The surface this binder covers is a patch of helices and flanking loops on a DUF6869 domain-containing protein from Xanthomonas, where aromatic side chains lie among charged ones. Our 64-residue minibinder rests its second and third helices against it. Every structure and change in binding we discuss is a model's prediction, and none is measured.

The target: MEDSIDIETWANAFIELNSIEQEIDTDHPLWWAVERTFHALRRDHAEDLWDFVLFVLGRRPNERVLSCLAAGPLEDLIAYDGKYFIDRIELLVLHDPAFKHLIGGVWQNQTPPDIWNRIEQCRGTAW

The starting binder: PTFAELEVRGRDVLEKAKGINDPKARVATRKIKFSLLTRGESEDALEWFEGAIQNLEALVKAAQ

Predicted starting complex, target first:
Amino acid sequence: MEDSIDIETWANAFIELNSIEQEIDTDHPLWWAVERTFHALRRDHAEDLWDFVLFVLGRRPNERVLSCLAAGPLEDLIAYDGKYFIDRIELLVLHDPAFKHLIGGVWQNQTPPDIWNRIEQCRGTAW
Amino acid sequence: PTFAELEVRGRDVLEKAKGINDPKARVATRKIKFSLLTRGESEDALEWFEGAIQNLEALVKAAQ
């Protein structure tokens, strides 16, 4: 997809696609919104992905969307760009209960131990 | 691990994960499918691919 896709259009597509129980395949018309979140495509656009995560969270979507948001883009940001975002994450967890809930869905995966220790110190219940 | 090794593991776990509707399994499934389609072999791509496989394997085991 082109760089000109605004964050609202992207967020709406991600929410729509992930709100339902039925899984979709790579040929779904909205697949681009999921694909755009992938680390392999987005590594050098971490700030855009960070803004996307916050925008989607701000829409107060259902738990299925939150799980996909946590296990997908938020987890990748922490695993691969965590030292850039960890200060912001700690502040958000302190001041935003929705973000504190969201980060409970993140698994460590490739997250360096020093970053992961800070995540664990600030987050609430892991889910 | 090599791409070829991860491809075998990835296809196996995708089969075992059929019917699991857990949103975390959906995310791992999508990452595995993307990795299989793009066939990235950089160190970062393989690590990301393996992480998705490991996550889905854990969810399959938990569902048994």

Each mutant is made from the template, the best binder so far.

## Mutant 1

Lys31 to Met, in helix 2, is strongly disfavored by the calculation. The lysine lies against target Phe38, hydrogen-bonds to the Ala71 backbone and forms a salt bridge with Asp76. Methionine has similar reach but cannot replace those polar links, which may be why the model cannot place this binder reliably.

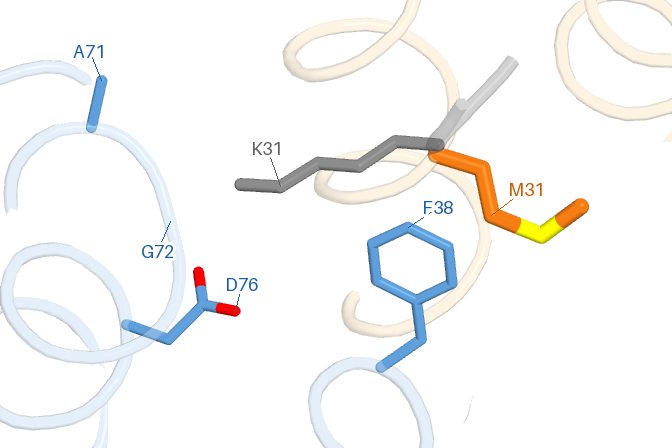
Lys31 to Met, with the old side chain gray, the new one orange, and target Phe38, Ala71 and Asp76 blue. The close-ups each come from a single predicted structure, whose polar contacts are dashed; the text counts only contacts that most of the models share.

## Mutant 2

Lys33 to Met, also in helix 2, reduces predicted binding. The salt bridge to target Asp25 disappears, and methionine finds no lasting partner. Binder Arg26 and Arg30 also lose target Glu23, suggesting a looser hold on this acidic loop.

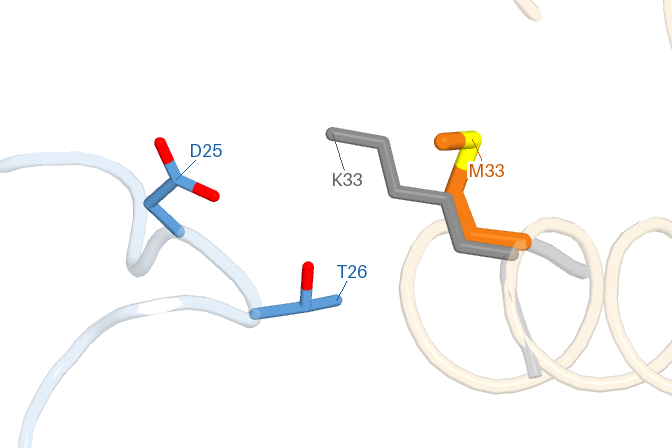
Lys33 to Met, beside target Asp25 and Thr26.

## Mutant 3

Arg30 to Tyr, Lys31 to Tyr and Asp44 to Arg together make binding far less likely, by the model. The old residues form salt bridges with target Glu23, Asp76 and Arg43, respectively. The mutant has no dependable placement, and we cannot apportion the blame.

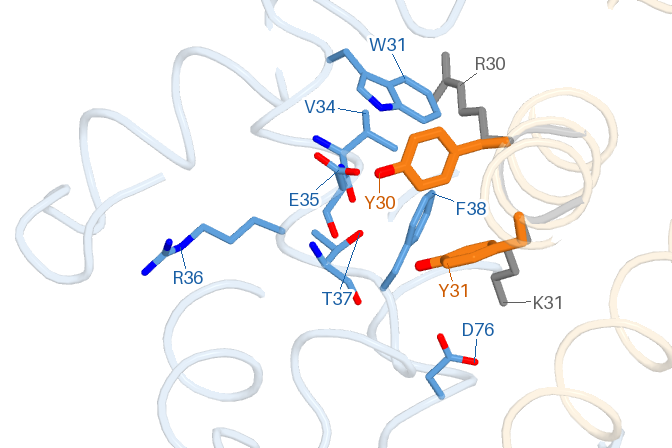
Arg30 to Tyr and Lys31 to Tyr, overlaid on the template's pose near target Trp31, Phe38 and Asp76.

## Mutant 4

With Lys31 to Gly, predicted binding falls sharply. Glycine only grazes target Phe38, the links to Ala71 and Asp76 vanish, and the binder sits differently. Since methionine also fares badly, the lysine's charged tip probably matters.

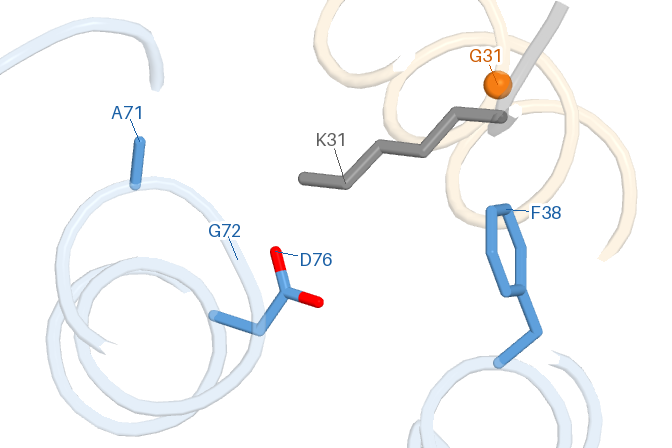
Lys31 to Gly, with target Phe38, Ala71 and Asp76.

## Mutant 5

The calculation heavily disfavors Val27 to Leu, in helix 2. Valine nestles against target Cys68 and Ala71, whereas with leucine the binder's position becomes uncertain. The space may be too tight for a longer side chain.

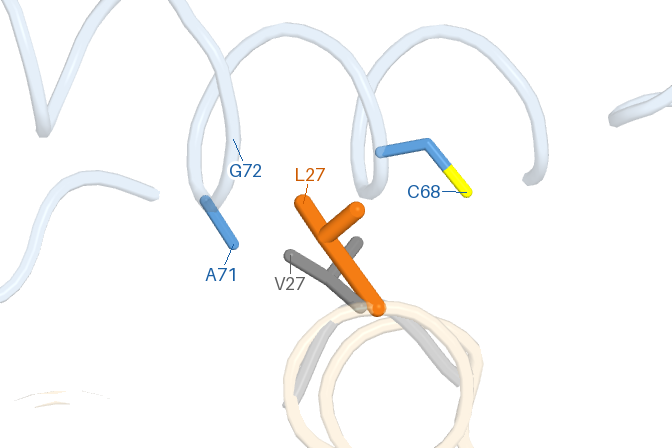
Val27 to Leu, facing target Cys68, Ala71 and Gly72.

## Mutant 6

Arg30 to Glu improves predicted binding and gives us a new template. This helix 2 position gives up its links to target Asn18 and Glu23, but keeps touching Trp31 and Val34 and adds Phe38. Binder Lys33 now pairs with target Glu23, which binder Arg26 releases. An acid may sit more comfortably among this helix's many positive charges.

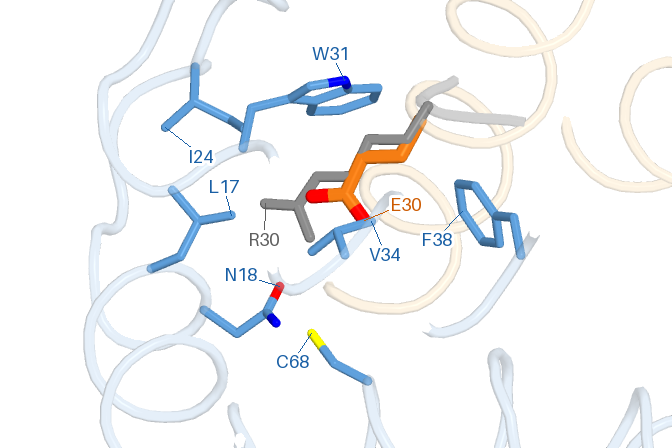
Arg30 to Glu, among target Asn18, Trp31, Val34 and Phe38.

## Mutant 7

Gly51 to Pro leaves the design much less likely to bind, by the model. Proline reaches target Gln110, where glycine has no regular partner, but binder Lys24 loses some packing and Lys31 its hydrogen bond. Proline, lacking a backbone NH, plausibly distorts helix 3.

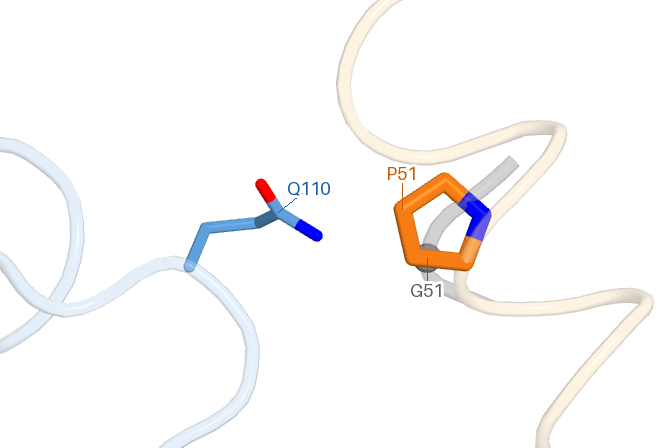
Gly51 to Pro, next to target Gln110.

## Mutant 8

Lys24 to Pro leaves predicted binding about unchanged, so the template stays. Lysine touches target Ala71, Gly105, Trp107 and Trp127, with hydrogen bonds to the backbone. Proline merely brushes Trp107, while binder Pro23 gains target Cys68. The first turn of a helix often tolerates proline, but the contacts do not explain why these losses cost so little.

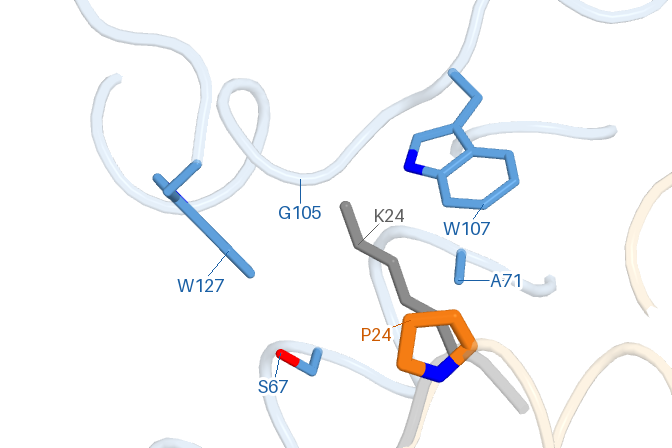
Lys24 to Pro, near target Ala71, Gly105, Trp107 and Trp127.

## Mutant 9

Pro23 to Ile, Val27 to Ile and Phe34 to Met, all in helix 2, greatly reduce predicted binding. Ile23 adds target Cys68, Ile27 makes only glancing contacts, and Met34 keeps target Glu35, Phe38 and His39 but loses Arg42. A poor fit at position 27 would echo the leucine result, though no edit is isolated.

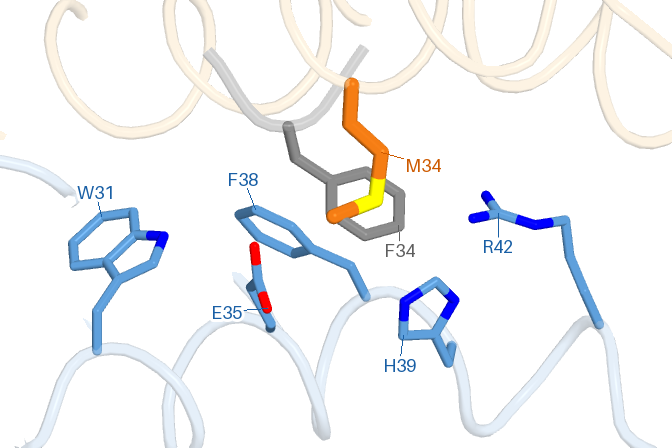
Phe34 to Met, against target Glu35, Phe38, His39 and Arg42.

## Mutant 10

Asn55 to Gln, in helix 3, is disfavored by the calculation. In this template, asparagine rests on target Trp107 and hydrogen-bonds to Asn109. Glutamine only skims both, and binder Lys31 loses its bond to target Ala71. The extra carbon seems to push the amide out of position.

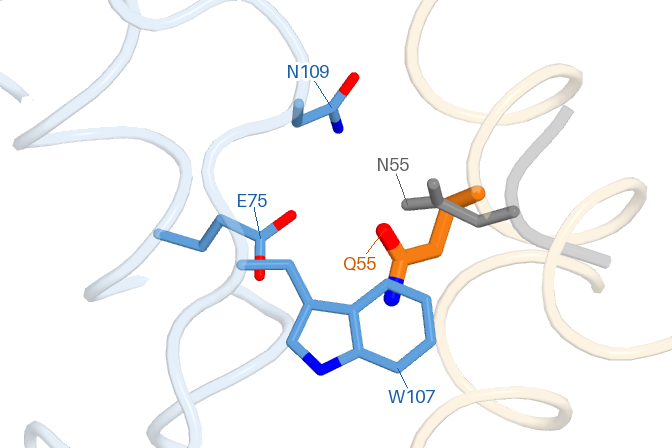
Asn55 to Gln, with target Glu75, Trp107 and Asn109.

## Mutant 11

Glu47 to Arg makes the design more likely to bind, by the model, and is carried forward. From helix 3, glutamate scarcely reaches target Tyr80 and Gln110. Arginine lies against Tyr80, adding a hydrogen bond involving the backbone, and binder Trp48 gains target Ala40. A long, positive side chain may suit the aromatic ring.

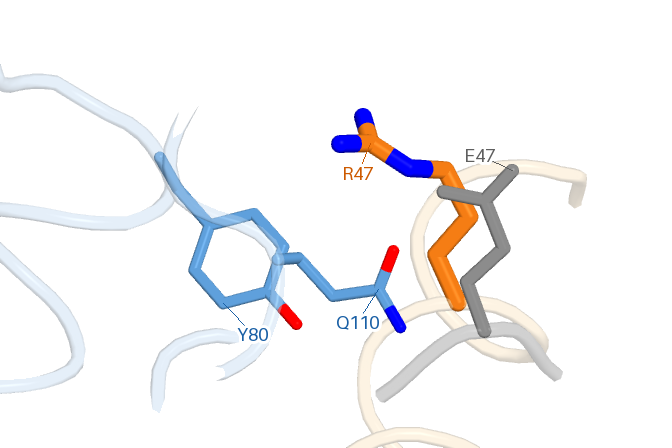
Glu47 to Arg, beside target Tyr80 and Gln110.

## Mutant 12

Predicted binding drops with Lys24 to Ile, Arg47 to Asn and Gln54 to Leu. Ile24 retains only target Ala71. Asn47 makes backbone hydrogen bonds with target Tyr80 and Gln110 but loses the tyrosine packing, and Leu54 gives up a faint touch on Gln110. Position 24 tolerates proline, so we might suspect position 47, without proof.

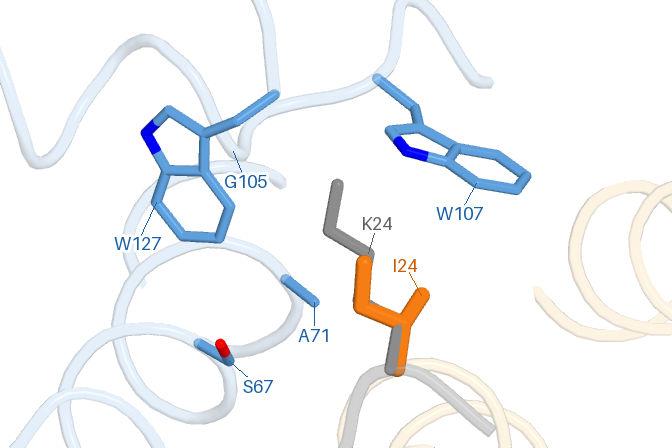
Lys24 to Ile, near target Ala71, Gly105, Trp107 and Trp127.

## Mutant 13

Lys24 to Met, Arg26 to Phe and Phe34 to Leu are together strongly disfavored by the calculation. Positions 24 and 26 lose their hydrogen bonds to the target's loop backbones, with Phe26 settling against target Ile24 and Trp31 instead. Leu34 keeps target Phe38 and gains His39, but loses Glu35 and Leu41. Binder Val27, Lys31 and Lys33 also shed contacts, suggesting a disturbance along helix 2.

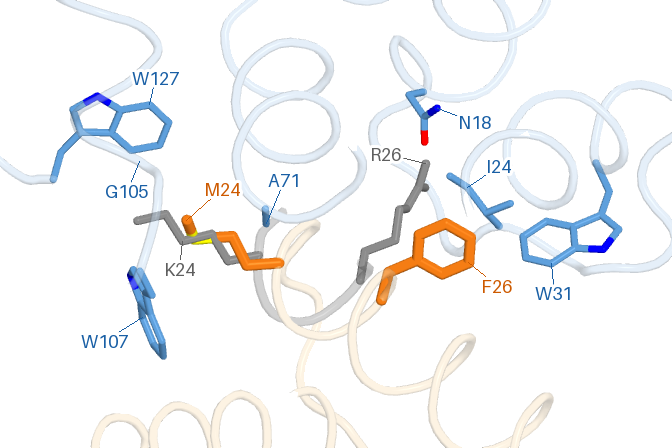
Lys24 to Met and Arg26 to Phe, with target Ile24, Trp31, Gly105 and Trp127.

## Mutant 14

The model finds binding less likely with Glu30 to Gln, Trp48 to Phe and Asn55 to Arg. Gln30 gains packing and a hydrogen bond to target Asn18, and Arg55 forms a salt bridge with target Glu75. Phe48 keeps target Phe38 and Tyr80 but loses His39, Ala40 and the hydrogen bond to Asp76. Losing tryptophan's ring NH could outweigh the gains, though any of these edits may contribute.

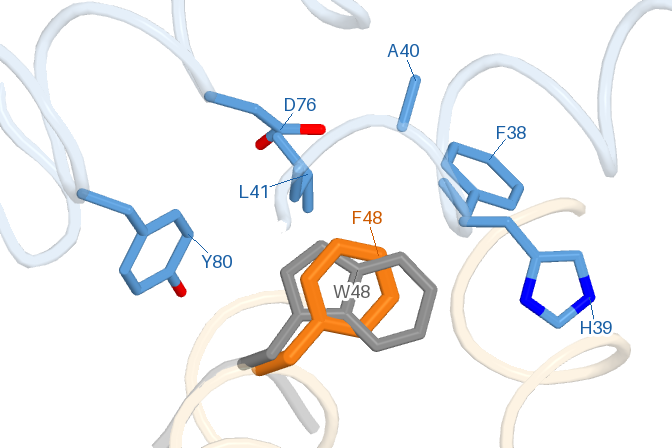
Trp48 to Phe, among target Phe38, His39, Asp76 and Tyr80.

## Mutant 15

The calculation favors Thr38 to Glu, Gly40 to Asp and Asp44 to Gln, and all three enter the template. They span the turn from helix 2 to helix 3, where the old residues hardly engage the target. Now Glu38 and Asp40 form salt bridges with target Arg42, and Gln44 leans against it. Surrounding that positive charge probably helps, though the credit belongs to the group.

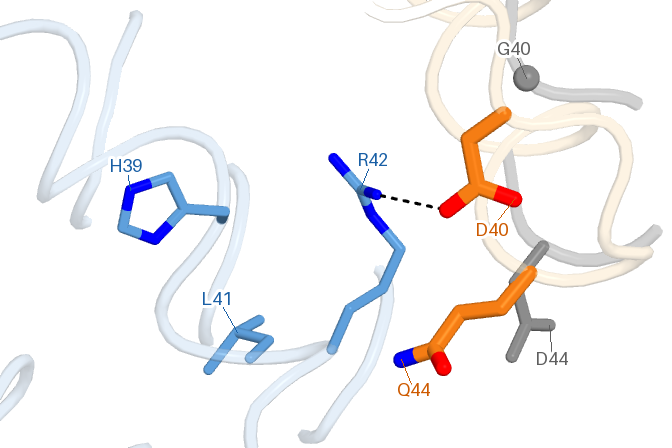
Asp44 to Gln and Gly40 to Asp, near target His39, Leu41 and Arg42.

## Mutant 16

With Glu30 to Asp, Glu38 to Asp and Leu59 to Tyr, predicted binding is essentially unchanged, and the template stands. Asp30 still meets target Trp31 and Phe38, Asp38 still pairs with target Arg42, and Tyr59, in helix 3, still covers target Trp107. Keeping the same partners may explain the tie.

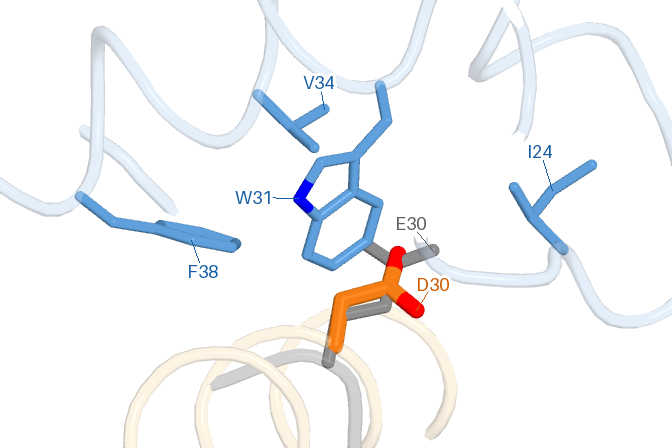
Glu30 to Asp, with target Trp31, Val34 and Phe38.

## What the target wants

The best design overall carries Arg30 to Glu, Thr38 to Glu, Gly40 to Asp, Asp44 to Gln and Glu47 to Arg. By the model, it is far more likely to bind than the start.

Its sequence: PTFAELEVRGRDVLEKAKGINDPKARVATEKIKFSLLERDESEQALRWFEGAIQNLEALVKAAQ

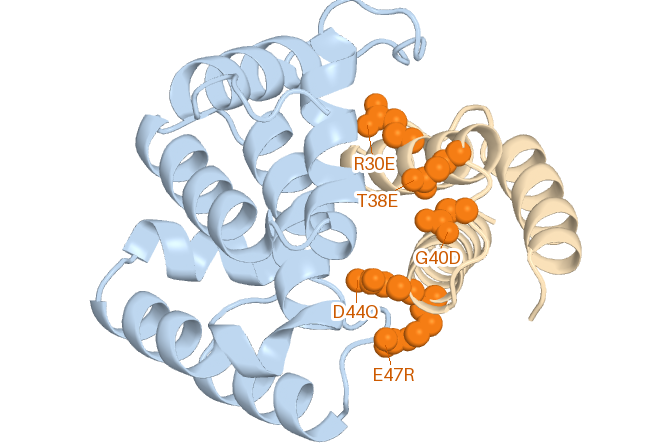
The final complex, with the target pale blue, the binder pale orange, and side chains that differ from the start as orange spheres.

On helix 2, the predictions favor a compact valine at 27 against target Cys68 and Ala71, a lysine at 31 reaching target Asp76, and another at 33 facing the acidic loop. Position 30 does better with an acid than with arginine. On helix 3, they favor arginine at 47 against target Tyr80, and asparagine's short amide at 55 beside target Trp107.

Combined edits support, less directly, acids at binder positions 38 and 40 and glutamine at 44, all around target Arg42. They also argue for keeping binder Arg26 for its hydrogen bonds, and the aromatic Phe34 and Trp48 against target Phe38. Binder position 24 appears more forgiving than its contacts imply.

The predictions discourage trading binder Lys31 or Lys33 for uncharged residues, enlarging Val27, lengthening Asn55, and putting proline in the middle of helix 3.